# Nanobody substitutions at the interface with a DUF1428 protein

The target was a bacterial DUF1428 domain-containing protein.

Target sequence: MSKYADVYLLPILEKDIPSYKKMATAAGRIFIKNGALKYREYVASDLNTEDVVPFPKVVKLKPGETIIYASVEFKSEAHRNSVMKKVMADPEMAAIMPKDEKPPFDYKRMVYGGFKVLVDI

Starting nanobody, numbered sequentially along the chain: QVQLQESGGGLVQAGGSLRLSCAASGYTFSIAIMAWYRQAPGKEREFVAAIARDGATKYADSVKGRFTISRDNAKNTVYLQMNSLKPEDTAVYYCAALKMRGTLGKLYWGQGTQVTVSS

Predicted complex (target, then binder):
């Protein structure tokens, strides 16, 4: 059985990184508690690329925004489905969510998918 | 689109009880977690309680032992039984529903219902 990762790209305003980090840290702990192998989120550092399709084009990045890249690792696709069920049923997820009516991100702009590990060194 | 309607708020003396209800529409069984928050004048909105579809709960420390959250999945309704009310429980109480998109959640909010606890 191949290891599995859920991965996303999310545009956010640079000014909102601290509040996003707080929520993402709490969410990551819930994933680990429910069996995820690893939870990692990255903020963009070098997106000025040539001769390729750059990340800003992929997510239609706006002025003042940056990109979060995130991954959550699982033992297998079946394990990922099991962990997701537990996380979605964990009422602590509600307690950690942003309380403002205007969240720091538009999740409709999130690019999201699941991937099997092809190479594991 | 999720629509949430709270009811059951009002004026009550300290030590009294109230039962809040929140009916959800626009989703049938996609709502895995329902929650209550509250906001007192001049303060930030704070978490009160949450309940999952399978009945698992979480409470804020300030309400444990006094408040009970429950849900009726057939009616898409969540309840908050509030006992031993104190003046500091005075707030607008908001029902919320959590919808997950991948690993990220979004809260959908009701309009709120006023709870006033007099001494």
């Amino acid at each position: 059985m191949s290891k599995y990762a859920d991965v996303y790209l999310l545009p956010i305003l640079e000014k909102d990184i601290p509040s996003y980090k707080k929520m993402a840290t709490a969410a990551g702990r819930i994933f680990i508690k429910n069996g995820a192998l690893k939870y990692r989120e990255y903020v963009a550092s070098d997106l000025n690329t040539e001769d390729v399709v750059p990340f800003p084009k992929v997510v239609k990045l706006k002025p003042g925004e940056t990109i979060i890249y995130a991954s959550v690792e699982f033992k297998s696709e079946a394990h990922r489905n099991s962990v997701m069920k537990k996380v979605m049923a964990d009422p602590e997820m509600a307690a950690i969510m942003p309380k403002d009516e205007k969240p720091p991100f538009d999740y409709k702009r999130m690019v999201y998918g699941g991937f099997k590990v092809l190479v594991d060194i | 689109q999720v629509q949430l309607q709270e009811s059951g708020g009002g004026l009550v003396q300290a030590g009294g009880s109230l039962r809040l209800s929140c009916a959800a529409s626009g989703y049938t069984f996609s709502i895995a977690i329902m929650a209550w928050y509250r906001q007192a004048p001049g303060k930030e909105r704070e978490f009160v309680a949450a309940i999952a579809r399978d009945g698992a709960t979480k409470y804020a420390d300030s309400v444990k032992g006094r408040f009970t959250i429950s849900r009726d999945n057939a009616k898409n309704t969540v309840y908050l039984q509030m006992n031993s009310l104190k003046p500091e429980d005075t707030a607008v109480y908001y029902c919320a529903a959590l919808k997950m998109r991948g690993t990220l959640g979004k809260l959908y909010w009701g309009q709120g219902t006023q709870v006033t606890v007099s001494s």

Every structure, and every gain, loss or lack of effect described here, was estimated by computation rather than measured.

## The CDR1 and CDR2 loops

The first mutant carried I33Y in CDR1 and ranked far worse than the starting nanobody. The isoleucine had rested against target M88 and P91, whereas the tyrosine version could not be placed reliably on the target. An aromatic ring may have been too bulky for this spot, although there was no dependable structure to confirm it. The starting sequence remained the template, the best design so far and the basis for the next mutant.

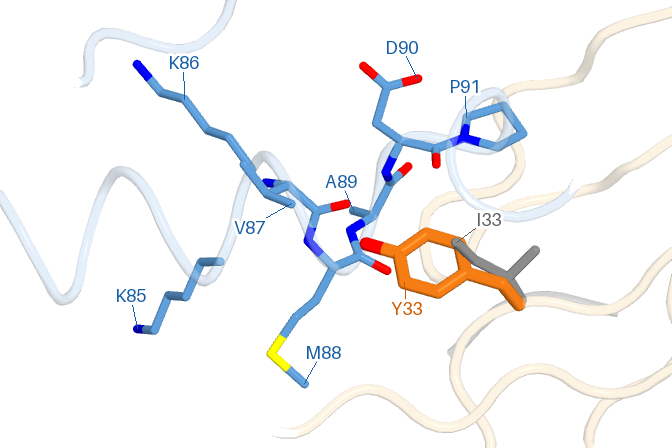
I33Y laid onto the earlier design's pose near target M88, A89, D90 and P91, with the old side chain in gray, the new one in orange and target residues in blue. Only one of the repeated predictions is pictured each time, with dashes for its possible hydrogen bonds; the text counts only contacts that most of the models share.

D54T, in CDR2, was predicted to strengthen binding. Aspartate and threonine both only grazed target A89, so the contacts did not explain the gain. One possibility is that an uncharged side chain was easier to accommodate beside this small nonpolar residue. The mutant became the template.

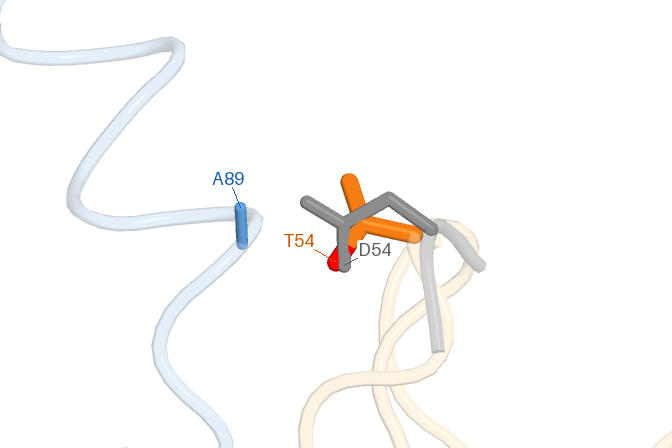
D54T beside target A89.

With R101L in CDR3, the modelled interaction stayed about as strong. Leucine lay against target Y107 as arginine had, while binder L104 lost touch with target M23. Both side chains offer hydrocarbon surface to an aromatic ring, which suggested that the positive charge added little. The substitution was not kept.

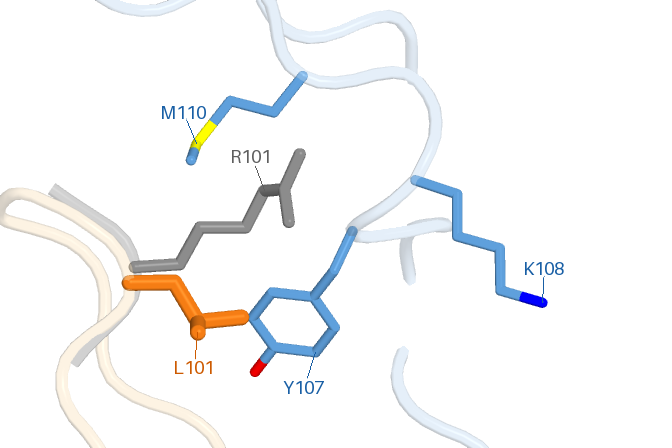
R101L with target Y107, K108 and M110.

## CDR3 and the CDR2 flank

G105P, further along CDR3, was expected to enhance affinity. Glycine had offered only a backbone hydrogen bond to target Y107. Proline preserved that bond and added packing against target M23, A27, M93 and M97. Elsewhere, binder Y37 and F47 settled against target A94 and binder M100 reached target F31, although some contacts lapsed, including that of binder K58 with target E92.

The proline ring probably supplied compact nonpolar surface to a methionine-rich patch, and it may also have stiffened the loop in a useful shape. P105 joined T54 in the template.

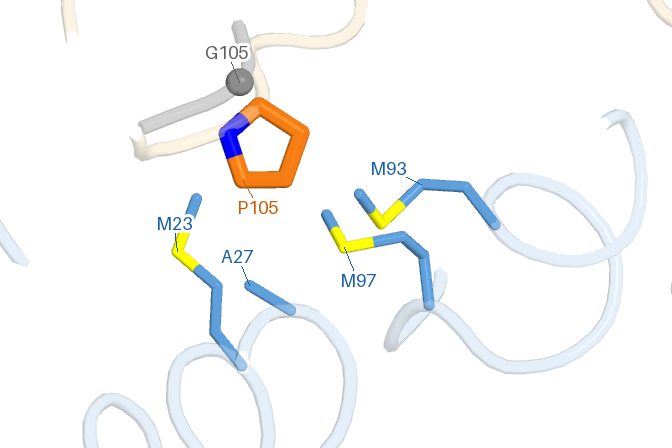
G105P among target M23, A27, M93 and M97.

The CDR2 mutant I51V ranked level with the template. Either residue made only marginal contact with target P91, so shortening the side chain by a carbon apparently took nothing important from the interface. I51 was retained.

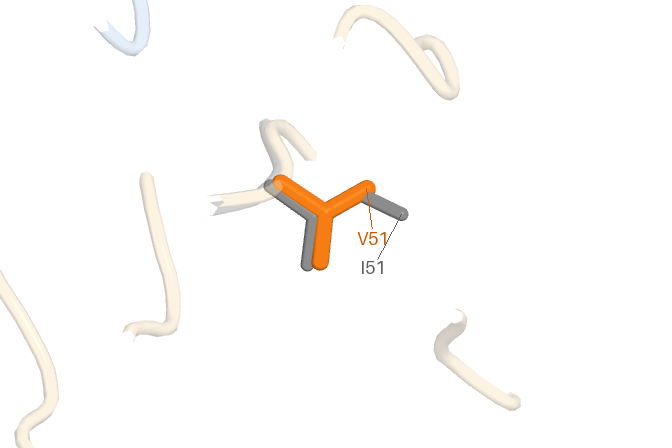
I51V, with no target residue near enough to be drawn.

G102M, in CDR3, was predicted to weaken binding greatly. Glycine had just brushed target M84 and Y112, while methionine pressed against target Y112 and G113. Among the accompanying shifts, binder P105 came away from target M23 and A27, and binder Y37 lost its packing on target A94. Making room for a side chain probably disturbed the seating of the loop, showing how a residue can gain contacts at its neighbours' expense. The template kept its glycine.

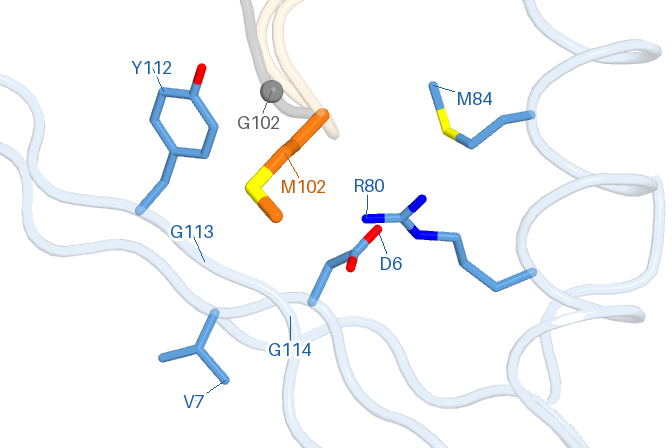
G102M near target D6, M84, Y112 and G113.

K58R, in CDR2, left predicted affinity essentially unchanged. Lysine in the template touched target P91 and A95. Arginine held on to both and also reached target E92, forming a salt bridge. Such a pairing looks attractive, but charged groups must shed water to meet, and that cost may have cancelled the benefit. K58 stayed in place.

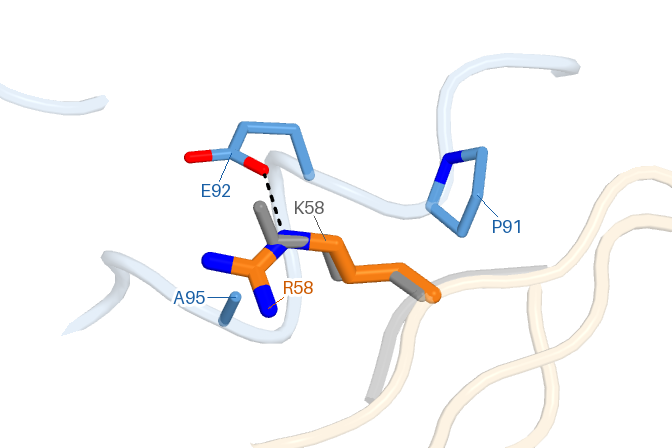
K58R with target P91, E92 and A95.

## CDR1 and the middle of CDR3

A mutant combining S30G and A32I in CDR1 with G102A in CDR3 was expected to be a much weaker binder. Position 30 gave up a faint contact with target M88, while isoleucine at 32 leaned on that methionine as alanine had. The new methyl group at 102 met target Y112. Meanwhile, binder Y37 lost packing against target A94 and K99, and binder M100 parted from target F31.

The result agreed with G102M in suggesting that position 102 had little room for a side chain, but the CDR1 changes could also have been responsible. None of the three was carried forward.

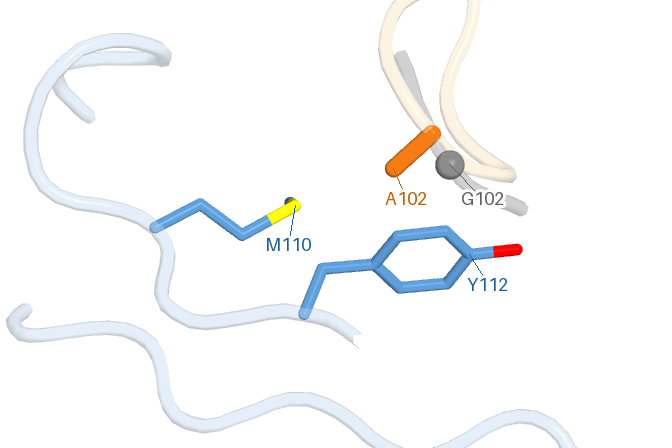
G102A beside target M110 and Y112.

I33W, A56I and L104M, one in each CDR, together ranked far worse. In the template, binder I33 and A56 both lay against target P91, and binder L104 nestled among target Y8, F105 and M110. The mutant yielded no trustworthy binding arrangement, so its contacts could not be compared. Tryptophan at 33 recalled the earlier tyrosine, making aromatic bulk a plausible cause, though one that this combination could not isolate. The template was unchanged.

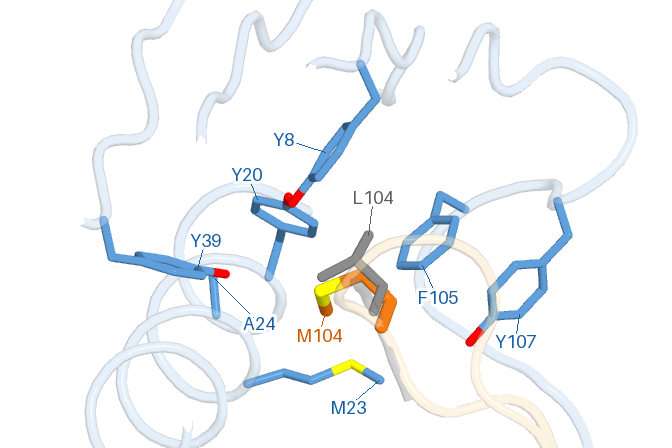
L104M with target Y8, Y20, M23, F105 and Y107.

When I33Q in CDR1 was combined with M100F and T103N in CDR3, the modelled interaction got stronger. Glutamine at 33 exchanged the isoleucine's packing on target P91 for hydrogen bonds to the backbone of target M88 and D90. At 100, methionine had touched target F31 and M93, whereas phenylalanine lay across target M84, V87, M88 and M93. Asparagine at 103 kept the threonine's contacts with target D6, F31 and Y112, let go of target V72 and added a hydrogen bond to D6.

Binder K58 also formed a salt bridge with target E92, while a few contacts disappeared, such as that of binder A50 with target P91. The amides seemed well suited to the available polar groups, and the ring to a nonpolar helical surface, but no substitution could be credited alone. All three entered the template.

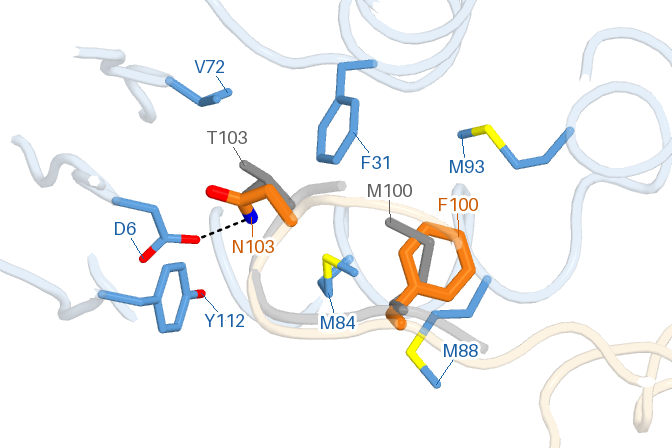
T103N and M100F with target D6, F31, V72, M84, M88, M93 and Y112.

P105L, in CDR3, was expected to reduce affinity sharply. Locally little changed, since leucine retained the proline's contacts with target M93 and M97 and its backbone hydrogen bond to target Y107. However, binder L98 moved from those same methionines to target A94, and binder F100 lost target M84. The larger, more flexible leucine may have crowded its neighbours or relaxed a loop shape that proline had held. P105 was retained.

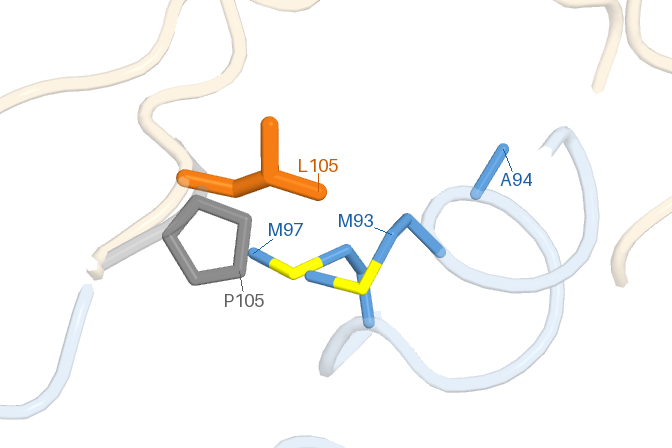
P105L beside target M93, A94 and M97.

## CDR2 and CDR3 along the target's helices

A50L, at the base of CDR2, ranked far worse than the template. Alanine had made only glancing contact with target P91 and A94, while leucine packed against target A89 and P91. Although new contacts appeared nearby, binder Q33 lost its hydrogen bond to the backbone of target D90. Framework residue Y37 likewise lost its bond to the backbone of target A94, along with its contact with target K99. The extra bulk probably shifted the nanobody out of register with this stretch of the target, and alanine stayed.

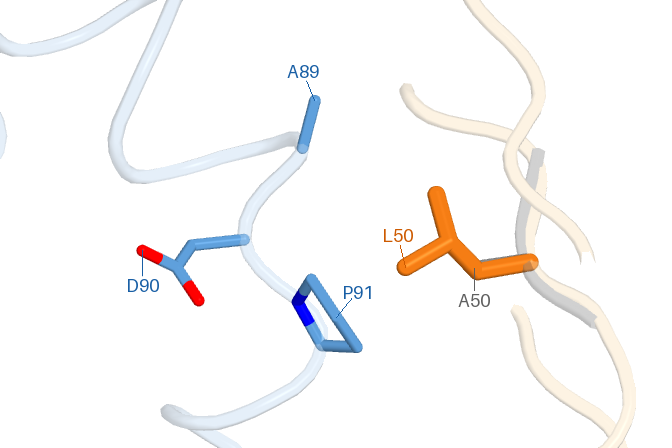
A50L near target A89, D90 and P91, with the old binder laid onto the new pose.

The CDR3 substitution F100P was predicted to weaken binding severely. Of the surface that phenylalanine had covered, target M84, V87, M88 and M93, proline reached only M88. More distant contacts also lapsed, including binder T54 with target A89 and binder W109 with target K99. Proline was presumably too small to span the patch, and its constrained backbone may have added strain. The mutant was set aside.

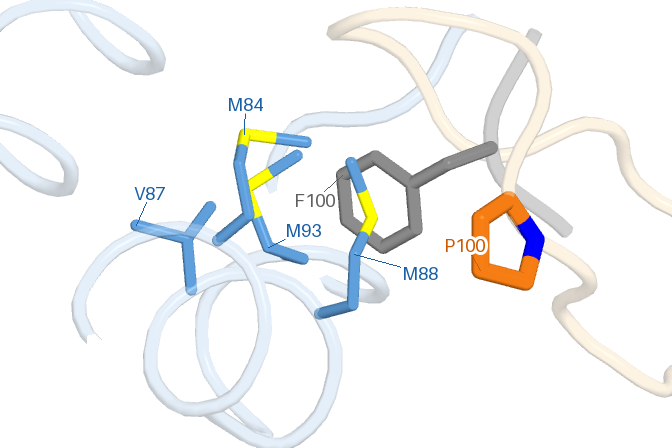
F100P with target M84, V87, M88 and M93.

R101L, now made on the updated template, again had no appreciable effect on predicted binding. Leucine took over the arginine's contact with target Y107, and binder L104 also came to touch that tyrosine. The same result in two backgrounds supported the idea that position 101 did not need a charge. The template kept R101.

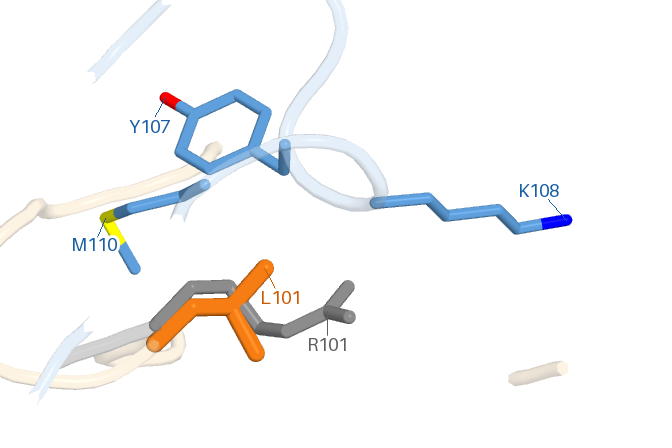
R101L near target Y107, K108 and M110.

The CDR3 mutant carrying L104V, K106L and L107Y was expected to be a weaker binder. Valine at 104 still met target Y8, F105 and M110, and leucine at 106 lay on target Y107 as lysine had. Tyrosine at binder position 107 kept the contact with target M97, adding packing on target P98 and a hydrogen bond to the backbone of target M93.

Binder Q33 and Y37 gained hydrogen bonds to the target backbone as well, but binder L98 and P105 both lost target M97, and binder R45 lost target K99. Looser packing may have outweighed the new bonds, though the responsible substitution could not be singled out. None was adopted.

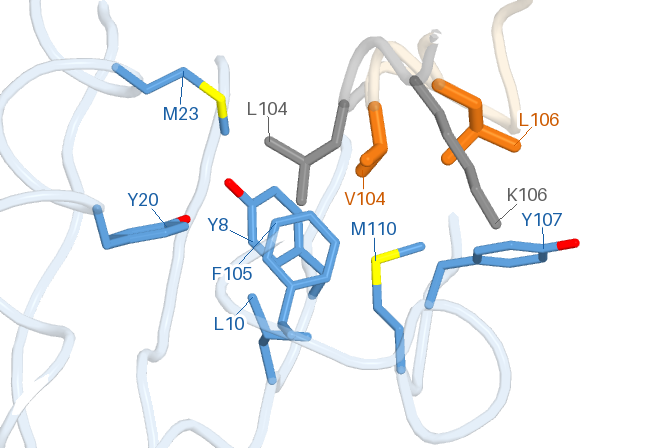
L104V and K106L with target Y8, L10, F105, Y107 and M110.

With F100V in CDR3, the modelled interaction became much weaker. Like proline, valine touched only target M88 out of the patch that phenylalanine had spanned. Binder R101 also lost its packing on target Y107, and binder N103 its packing on target D6. Because valine lacks proline's backbone ring, the two results together pointed to insufficient reach as the likely shared problem. F100 remained.

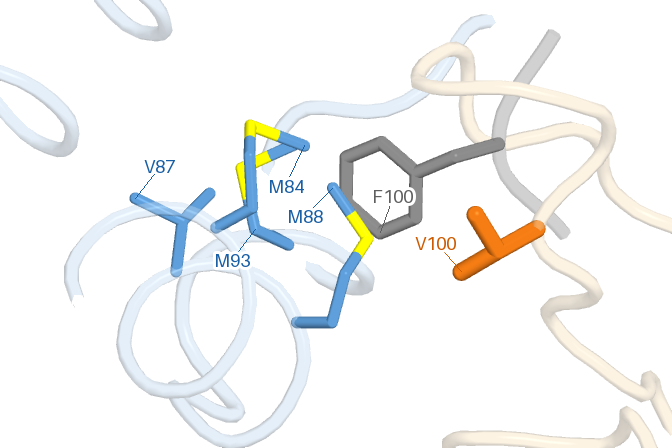
F100V with target M84, V87, M88 and M93.

T54V, in CDR2, ranked about the same as the template. Threonine had by now settled against target A89, which the similarly shaped valine only skimmed. The hydroxyl therefore seemed dispensable, consistent with the earlier gain at this position having come from removing aspartate. T54 was kept.

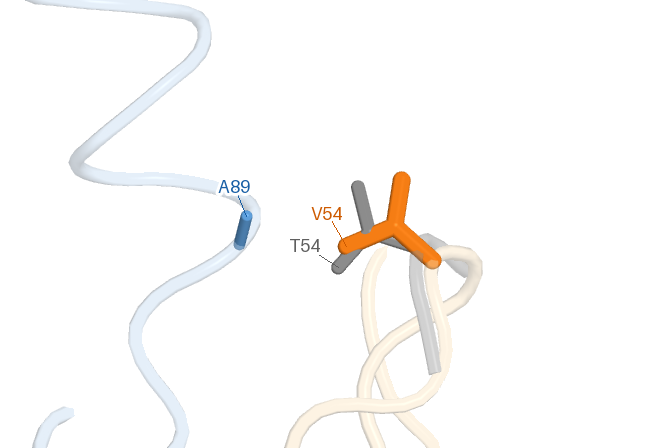
T54V beside target A89.

## The whole interface

The best design overall carried I33Q, D54T, M100F, T103N and G105P. It ranked far better than the starting nanobody, and its interface was predicted with confidence.

Final sequence: QVQLQESGGGLVQAGGSLRLSCAASGYTFSIAQMAWYRQAPGKEREFVAAIARTGATKYADSVKGRFTISRDNAKNTVYLQMNSLKPEDTAVYYCAALKFRGNLPKLYWGQGTQVTVSS

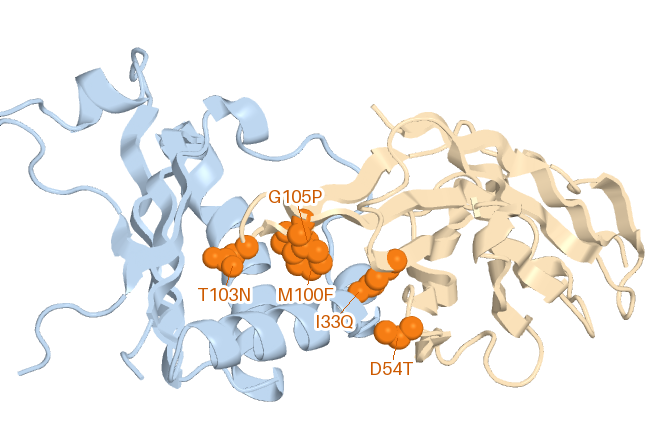
The final complex, with the target in pale blue, the binder in pale orange and the side chains that differ from the start as orange spheres.

The predictions favored a CDR3 that covered the target's methionine-rich surface without crowding it. This meant a large hydrophobic side chain at binder position 100, with phenylalanine spanning target M84, V87, M88 and M93, and a compact proline at 105 against target M93 and M97. Glycine was preferred at 102, and leucines at 98, 104 and 107 supplied the surrounding nonpolar contacts.

Around that core, the favored design placed amides at binder positions 33 and 103, bonding to the target backbone and to target D6 respectively, although their benefit was seen only together with F100. Framework Y37 bonded to the backbone of target A94. In CDR2, the predictions preferred a small residue at 50 and an uncharged one at 54, while binder positions 51, 58 and 101 tolerated the alternatives tried.

The predictions argued against large aromatics at binder position 33, added bulk at 50 or 102, short side chains at 100 and leucine at 105. An extra contact or salt bridge was no guarantee of stronger predicted binding, so each substitution was best judged by what the whole interface kept as well as what it gained.